The site on this GNAT family acetyltransferase from Cyanidiaceae posed a mixed chemical problem. Its helices, short strand and loop set tyrosines and aliphatic side chains among lysines and arginines, so a nanobody had to cover greasy surface while accommodating positive charge. All structures and outcomes here were computed, and none was checked by experiment.

Target sequence: MSKIIDQQSLMHLYNIMRLKQVKQIDLEQLEALYQQVGWCHRPRRKLHQLMKQSWLCLAIYHQDEGQKHQLIGFGRVVSDQTWNATIWDVVIHPDYQRQGLGKYLVYQMIRLVKRQDIRHITLFAESRALSFYQHLGFEIYAKGMFWFG

Starting nanobody: QVQLVESGGGLVQPGGSLRLSCAASGFTEVPFYMAWFRQAPGKEREGVSWLDVLGGDTTYVDSVKDRFTISRHNANNTVYLQMNMLKPEDTAIYYCAAASSYSDRGRPSDFNYWGQGTQVTVSS

A model of the two together, with the target as the first chain:
């Protein structure tokens, strides 16, 4: 069930959520997060590899009092750290959506990429996410090309 | 609607301390930054301290480093500015502010929401 929070209580919830840059993550929770947002199943061996190969991984945790930290958001950046960086896999747990967490995650990735003097930040957005990224300052710029075999 | 309400200002002697509070309510999305700004008579509003809301990082203007500390209370939606070793140059109206978007610099123009301000006077 989603956490239904009135507007006056939303700032308190921010005090119990934390965003971290991570090099390691609970793969069981990451696998579950991908499944909960309805993406194709990604086995843990593939998730292990993507954690190893991604330049930056960011996680958002919800810290209940006296409980283990729950993974509620994730995103990653792939880059050779020269001219280009590409954002992948921006996901927010369904119960925590519509609270600005996706925006926060993407802004933090942009901040970290810009600190490395990389100005070309790209992503591939599903149709339903175009408005979200455009509001963050992304523009449809280049044509994507796929090779299917 | 977003409301930011500052309190804790007042008159203090040089070398004294004050703690400012900013009670926040009405947010529908998590703000990127919470910050303190100040404006002395005849001067432009300047940034004092910035808090990355979910990341936890804090930043300070050089003139207040090691004297001022920005923090937040987990339970009551309040951001604080602890001000120690106060100087006459710290005399200003102090404003709490919040930004919904990332910016490189955290200038006043980057902030969407503002409190009404609280006066701090450091008098010799």
């Amino acid at each position: 069930m989603s956490k239904i929070i009135d507007q006056q209580s939303l700032m308190h919830l921010y005090n119990i959520m934390r965003l971290k840059q991570v090099k390691q993550i609970d793969l069981e929770q990451l696998e579950a997060l991908y499944q909960q947002v309805g993406w194709c199943h990604r086995p843990r061996r593939k998730l292990h590899q993507l954690m190893k190969q991604s330049w930056l991984c960011l996680a958002i945790y919800h810290q209940d009092e006296g409980q283990k930290h729950q993974l509620i958001g994730f995103g990653r950046v792939v880059s050779d750290q020269t001219w280009n960086a590409t954002i992948w896999d921006v996901v927010i747990h369904p119960d925590y959506q519509r609270q600005g967490l996706g925006k926060y995650l993407v802004y933090q990735m942009i901040r970290l990429v810009k600190r490395q003097d990389i100005r070309h930040i790209t992503l591939f957005a599903e149709s339903r996410a175009l408005s979200f990224y455009q509001h963050l300052g992304f523009e449809i710029y280049a044509k994507g090309m796929f090779w299917f075999g | 609607q977003v409301q930011l309400v500052e309190s804790g200002g007042g008159l203090v002697q040089p070398g004294g301390s004050l703690r400012l509070s900013c009670a926040a309510s009405g947010f529908t999305e998590v703000p990127f930054y919470m910050a303190w700004f100040r404006q002395a008579p005849g001067k432009e509003r300047e940034g004092v301290s910035w808090l990355d809301v979910l990341g936890g990082d804090t930043t300070y203007v050089d003139s207040v480093k090691d004297r001022f500390t920005i923090s937040r209370h987990n339970a009551n939606n309040t951001v604080y500015l602890q001000m120690n070793m106060l100087k006459p140059e710290d005399t200003a109206i102090y404003y709490c502010a919040a930004a919904s978007s990332y910016s490189d610099r955290g200038r006043p123009s980057d902030f969407n929401y503002w409190g009404q301000g609280t006066q701090v006077t450091v008098s010799s």

Residues were numbered sequentially along each chain, not by an antibody scheme. Every mutation was made in the nanobody, on the incumbent, meaning the best design so far.

## Variant 1: F27W

F27 in CDR1 rested against target M11. With F27W, the variant ranked far worse than the starting design and could not be placed reliably on the target. The larger indole may have been hard to fit beside that helix.

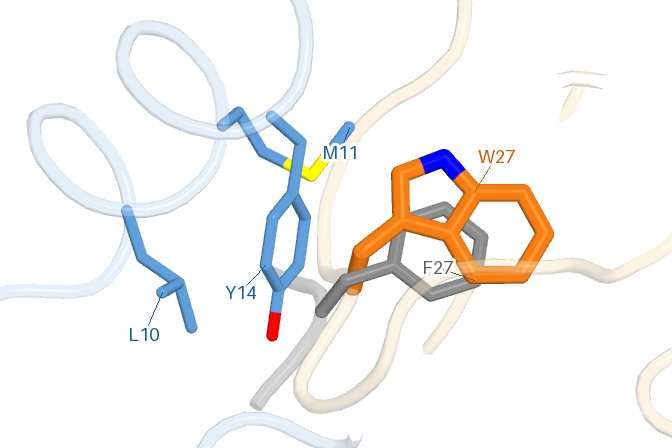
F27W beside target L10, M11 and Y14, with the old side chain gray, the new one orange and target residues blue. In every panel, a dashed line is a polar contact in that particular model; only those that persist from model to model count as bonds in the text.

## Variant 2: E29W and D52Q

E29 in CDR1 lay against target Q99 and G100 and paired with K103. D52 in CDR2 hydrogen-bonded to target Y104 and Q108 and paired with R111. Together, E29W and D52Q were predicted to be strongly deleterious, leaving no dependable model of the complex. Both removed salt bridges, but their effects could not be separated.

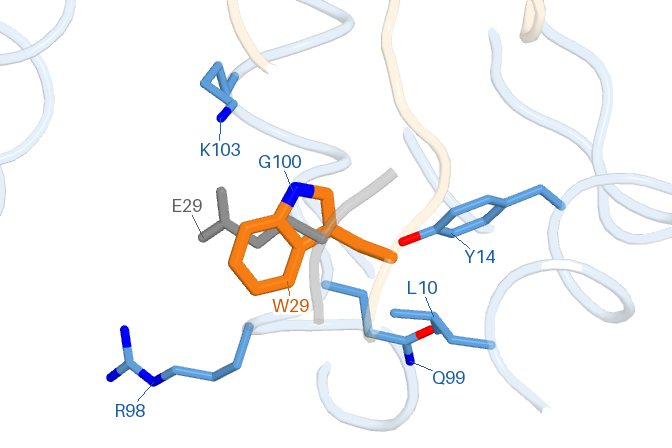
E29W overlaid on the incumbent's pose, near target Y14, Q99, G100 and K103.

## Variant 3: D52T and G106L

D52T replaced the aspartate that engaged target Y104, Q108 and R111, while G106L changed a CDR3 glycine with no steady target contact. The pair came out far ahead in the prediction and became the incumbent.

T52 leaned on R111, as did nanobody F32 and D57, and D57 also hydrogen-bonded to Q108. Nanobody S100 lost its backbone bond to target K103. Threonine may have let its neighbors settle around the arginine. L106 stayed off the target but could have shaped CDR3, so neither mutation could take sole credit.

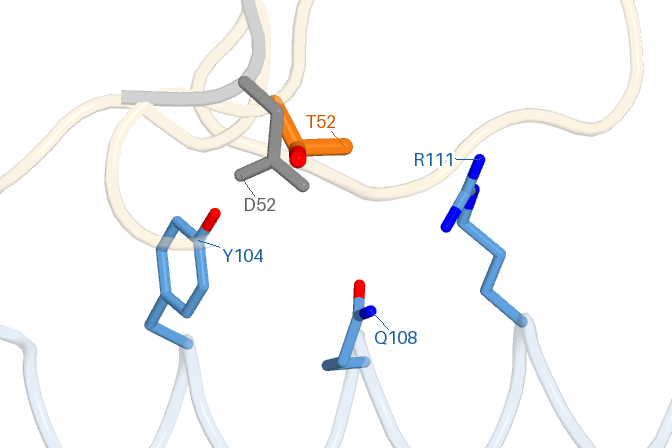
D52T with target Y104, Q108 and R111.

## Variant 4: L54F and D57F

In CDR2, L54 nestled against target M17 and Y104 and bonded backbone to backbone with L19, while D57 engaged Q108 and formed a salt bridge with R111. Combining L54F and D57F scored far below the incumbent, and the binding mode became uncertain. Crowding at the strand and loss of the charge pair were both plausible causes.

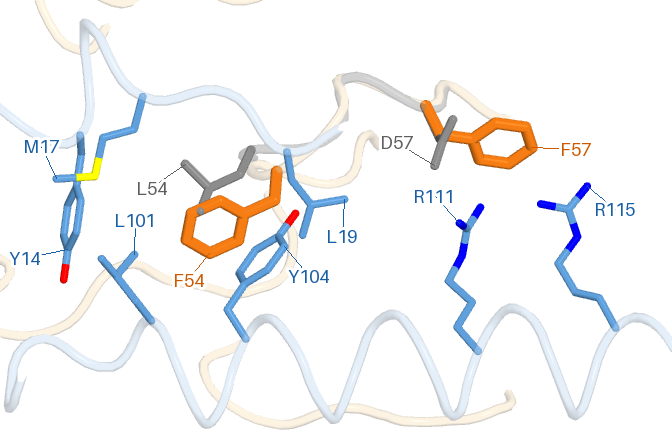
L54F and D57F overlaid on the incumbent's pose, with target M17, L19, Y104 and R111.

## Variant 5: D104E

Nanobody D104 in CDR3 formed a salt bridge with target K114. D104E was predicted to be neutral and was not kept. The glutamate lay along K114 without a steady salt bridge, perhaps trading charge pairing for comparable surface contact.

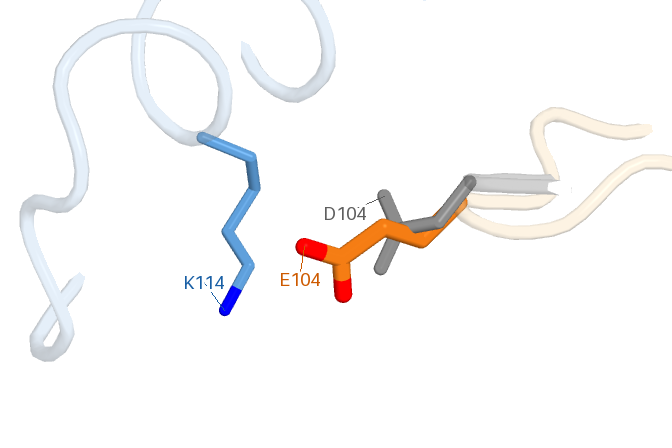
D104E next to target K114.

## Variant 6: Y102D

Y102 in CDR3 spread across target Y107, I110, R111 and K114. Y102D ranked far worse. Aspartate reached only Y107 and R111, and nanobody T52 and D57 lost their close packing with R111. Despite the positive surroundings, a small acid apparently could not replace a broad ring.

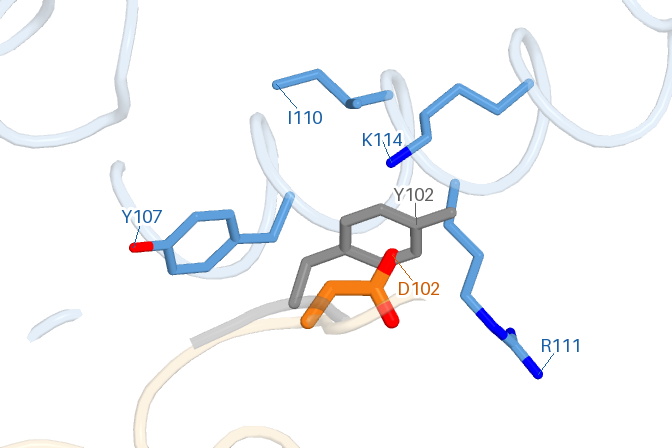
Y102D against target Y107, I110, R111 and K114.

## Variant 7: G55E

G55 in CDR2 offered only a backbone hydrogen bond to target Y104. G55E was predicted to be beneficial and joined D52T and G106L in the incumbent.

The glutamate lay against target L19, Y104 and Q108 and hydrogen-bonded to the latter two. Its methylenes probably filled vacant space while its tip found polar partners. Nanobody D57 gave up its Q108 bond and its packing with R111, but kept the salt bridge.

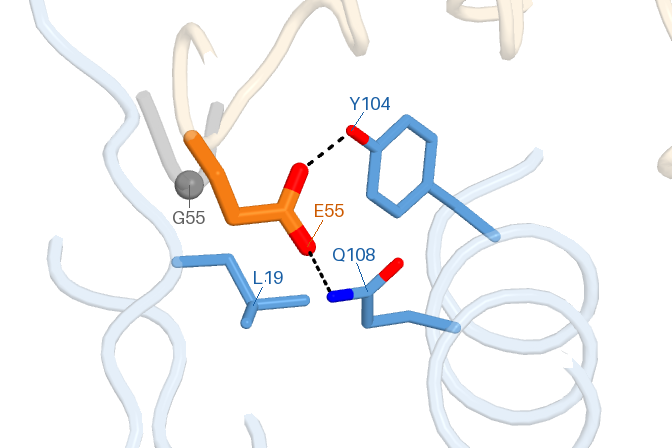
G55E among target L19, Y104 and Q108.

## Variant 8: P31A

P31 in CDR1 only grazed target Y14 and Y104. P31A ranked level with the incumbent and was set aside. Alanine still brushed Y104, suggesting that the proline ring contributed little.

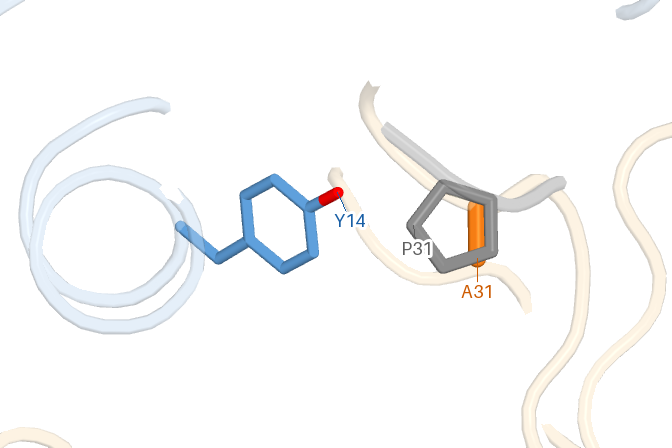
P31A near target Y14.

## Variant 9: D57F and S101G

D57 paired with target R111, and S101 in CDR3 sat against target Y107 and hydrogen-bonded to it. With D57F and S101G, the design came out behind in the prediction. F57 rested on R111 without a charge to pair, and G101 scarcely reached Y107. Either lost polar interaction could have explained the decline.

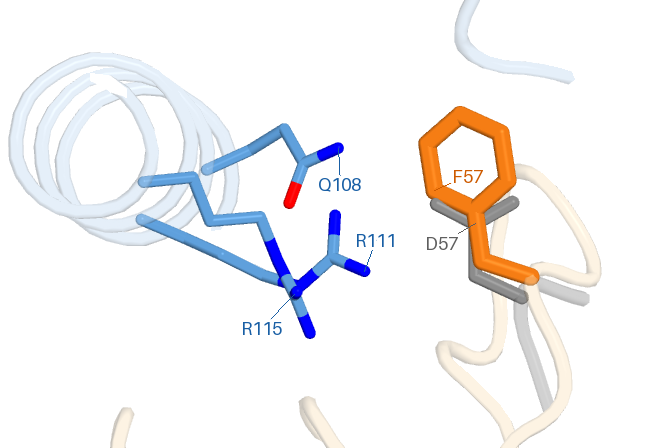
D57F with target Q108, R111 and R115.

## Variant 10: V30F

V30 in CDR1 touched target Y104 and shared a backbone hydrogen bond with Q99. V30F scored below the incumbent. The ring reached target L10, L13, Y14, M17, Q99 and L101, and the backbone bond survived, though contact with Y104 lapsed. The contacts did not readily explain the result, since the wider hydrophobic footprint looked favorable.

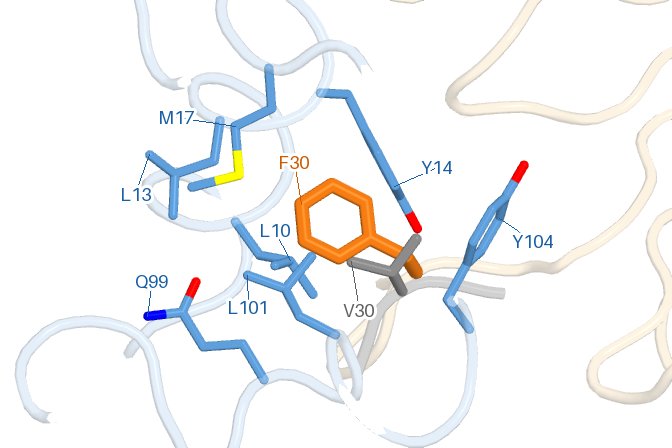
V30F among target L10, L13, Y14, M17, Q99, L101 and Y104.

## Variant 11: F27Y and L54Y

F27 by now only skimmed target Y14, whereas L54 was seated against M17, L19 and Y104. F27Y with L54Y ranked far worse and gave no trustworthy docking. A second aromatic at position 54 had fared poorly, consistent with limited room, but again another mutation accompanied it.

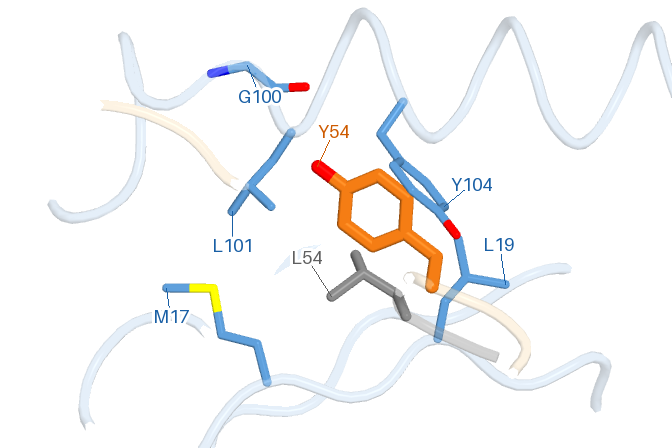
L54Y overlaid on the incumbent's pose, with target M17, L19, L101 and Y104.

## Variant 12: S100P and Y102D

S100 in CDR3 lightly touched target K103 and Y107, and Y102 covered Y107, I110, R111 and K114. S100P plus Y102D fell far behind in the prediction. Proline stayed peripheral, D102 retained only R111, and nanobody S101 lost its hydrogen bond to Y107. Given variant 6, losing the tyrosine was probably enough to account for this.

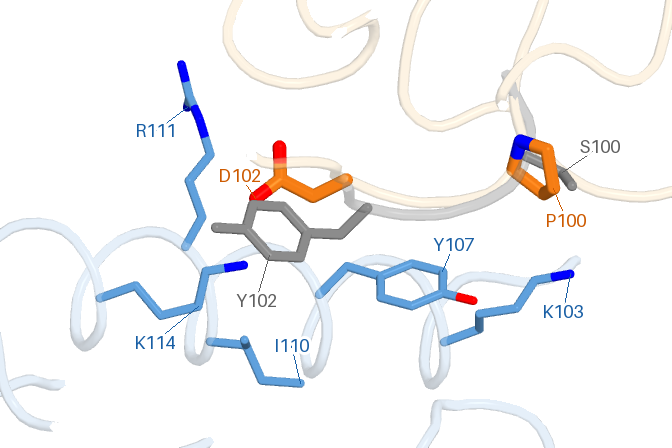
Y102D and S100P with target K103, Y107, I110, R111 and K114.

## Variant 13: L54I and Y102M

L54I altered the leucine against target M17, L19 and Y104, and Y102M replaced the ring spanning Y107, I110, R111 and K114. The combination scored far below the incumbent, with no well-defined placement on the target. Both side chains remained hydrophobic, so shape probably mattered at one or both positions.

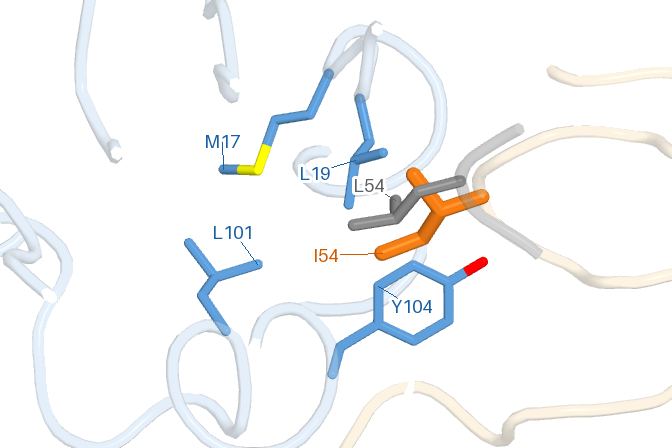
L54I with target M17, L19, L101 and Y104.

## Variant 14: S100T and S101D

S100 lay at the fringe of target K103 and Y107, while S101 hydrogen-bonded to Y107. S100T with S101D was predicted to be neutral, and the incumbent stayed. T100 made a backbone hydrogen bond to K103, and D101 paired with that lysine while preserving the Y107 bond. The cost of desolvating these groups may have offset the new interactions.

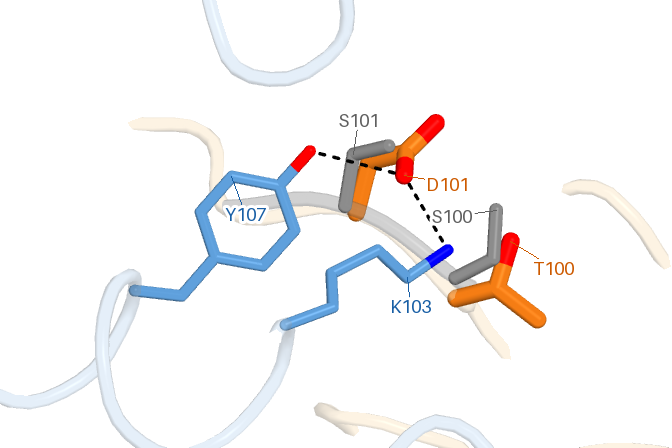
S101D and S100T beside target K103 and Y107.

## Variant 15: E29P

E29 lay along target Q99 and G100 and formed a salt bridge with K103. E29P was predicted to be strongly deleterious, and the complex could not be modelled with confidence. Proline removed the charge and may also have distorted the backbone next to nanobody V30, which bonded to Q99.

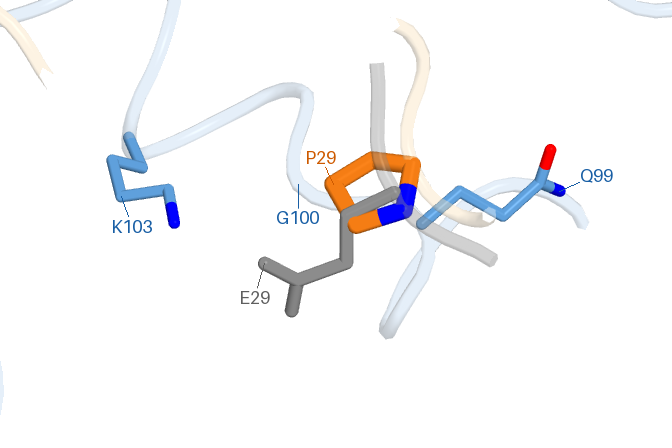
E29P overlaid on the incumbent's pose, near target Q99, G100 and K103.

## Variant 16: L54T

L54 fitted against target M17, L19 and Y104, with backbone hydrogen bonds to the latter two. L54T alone ranked far worse and left the nanobody's position unresolved. The shorter, polar, beta-branched threonine probably filled this recess poorly. Alongside the paired results for phenylalanine, tyrosine and isoleucine, this suggested a preference for leucine's particular shape.

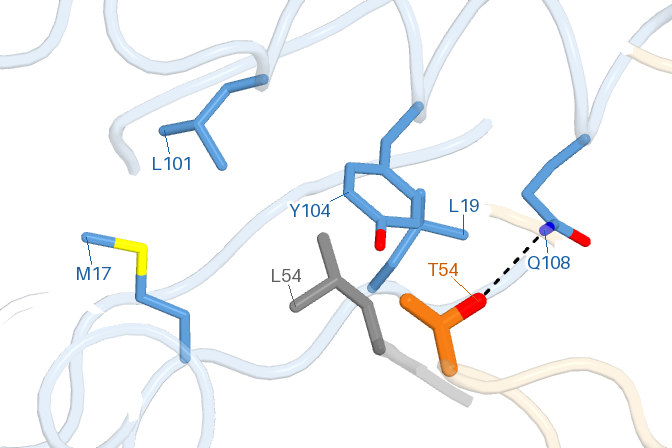
L54T with target M17, L19, L101, Y104 and Q108.

## What the predictions favored

The best design was variant 7, carrying D52T, G55E and G106L. It ranked far better than the start, with a confidently predicted interface.

Final nanobody: QVQLVESGGGLVQPGGSLRLSCAASGFTEVPFYMAWFRQAPGKEREGVSWLTVLEGDTTYVDSVKDRFTISRHNANNTVYLQMNMLKPEDTAIYYCAAASSYSDRLRPSDFNYWGQGTQVTVSS

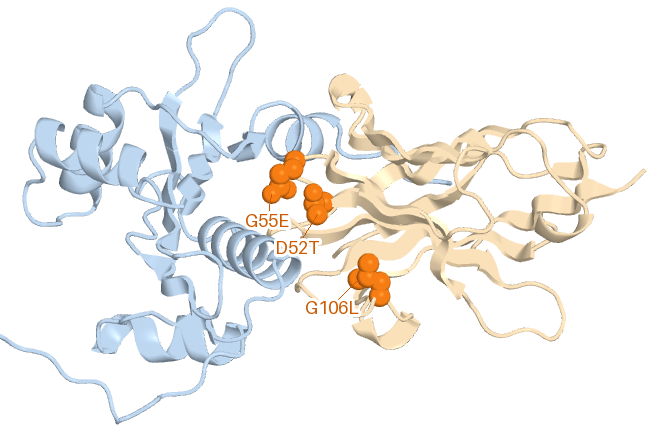
The final complex, with the target pale blue, the nanobody pale orange and side chains that differ from the start as orange spheres.

The predictions favored a binder built around target Y104, Y107 and R111. In CDR2, that meant leucine at 54 against the target strand and glutamate at 55 reaching Y104 and Q108. Threonine at 52 suited R111, though it was tested only together with leucine at 106. Nanobody F32 and Y102 supplied broad rings across the helix, and compact V30 was preferred to phenylalanine beside the Q99 loop.

Around this core, nanobody E29, D57 and D104 paired with target K103, R111 and K114, respectively, and S101 bonded to Y107. Positions 31, 100, 101 and 104 tolerated modest changes without gain. The predictions argued against replacing L54 or Y102, putting proline at 29, or adding bulk at 27 or 30, and extra contacts alone did not ensure a better rank.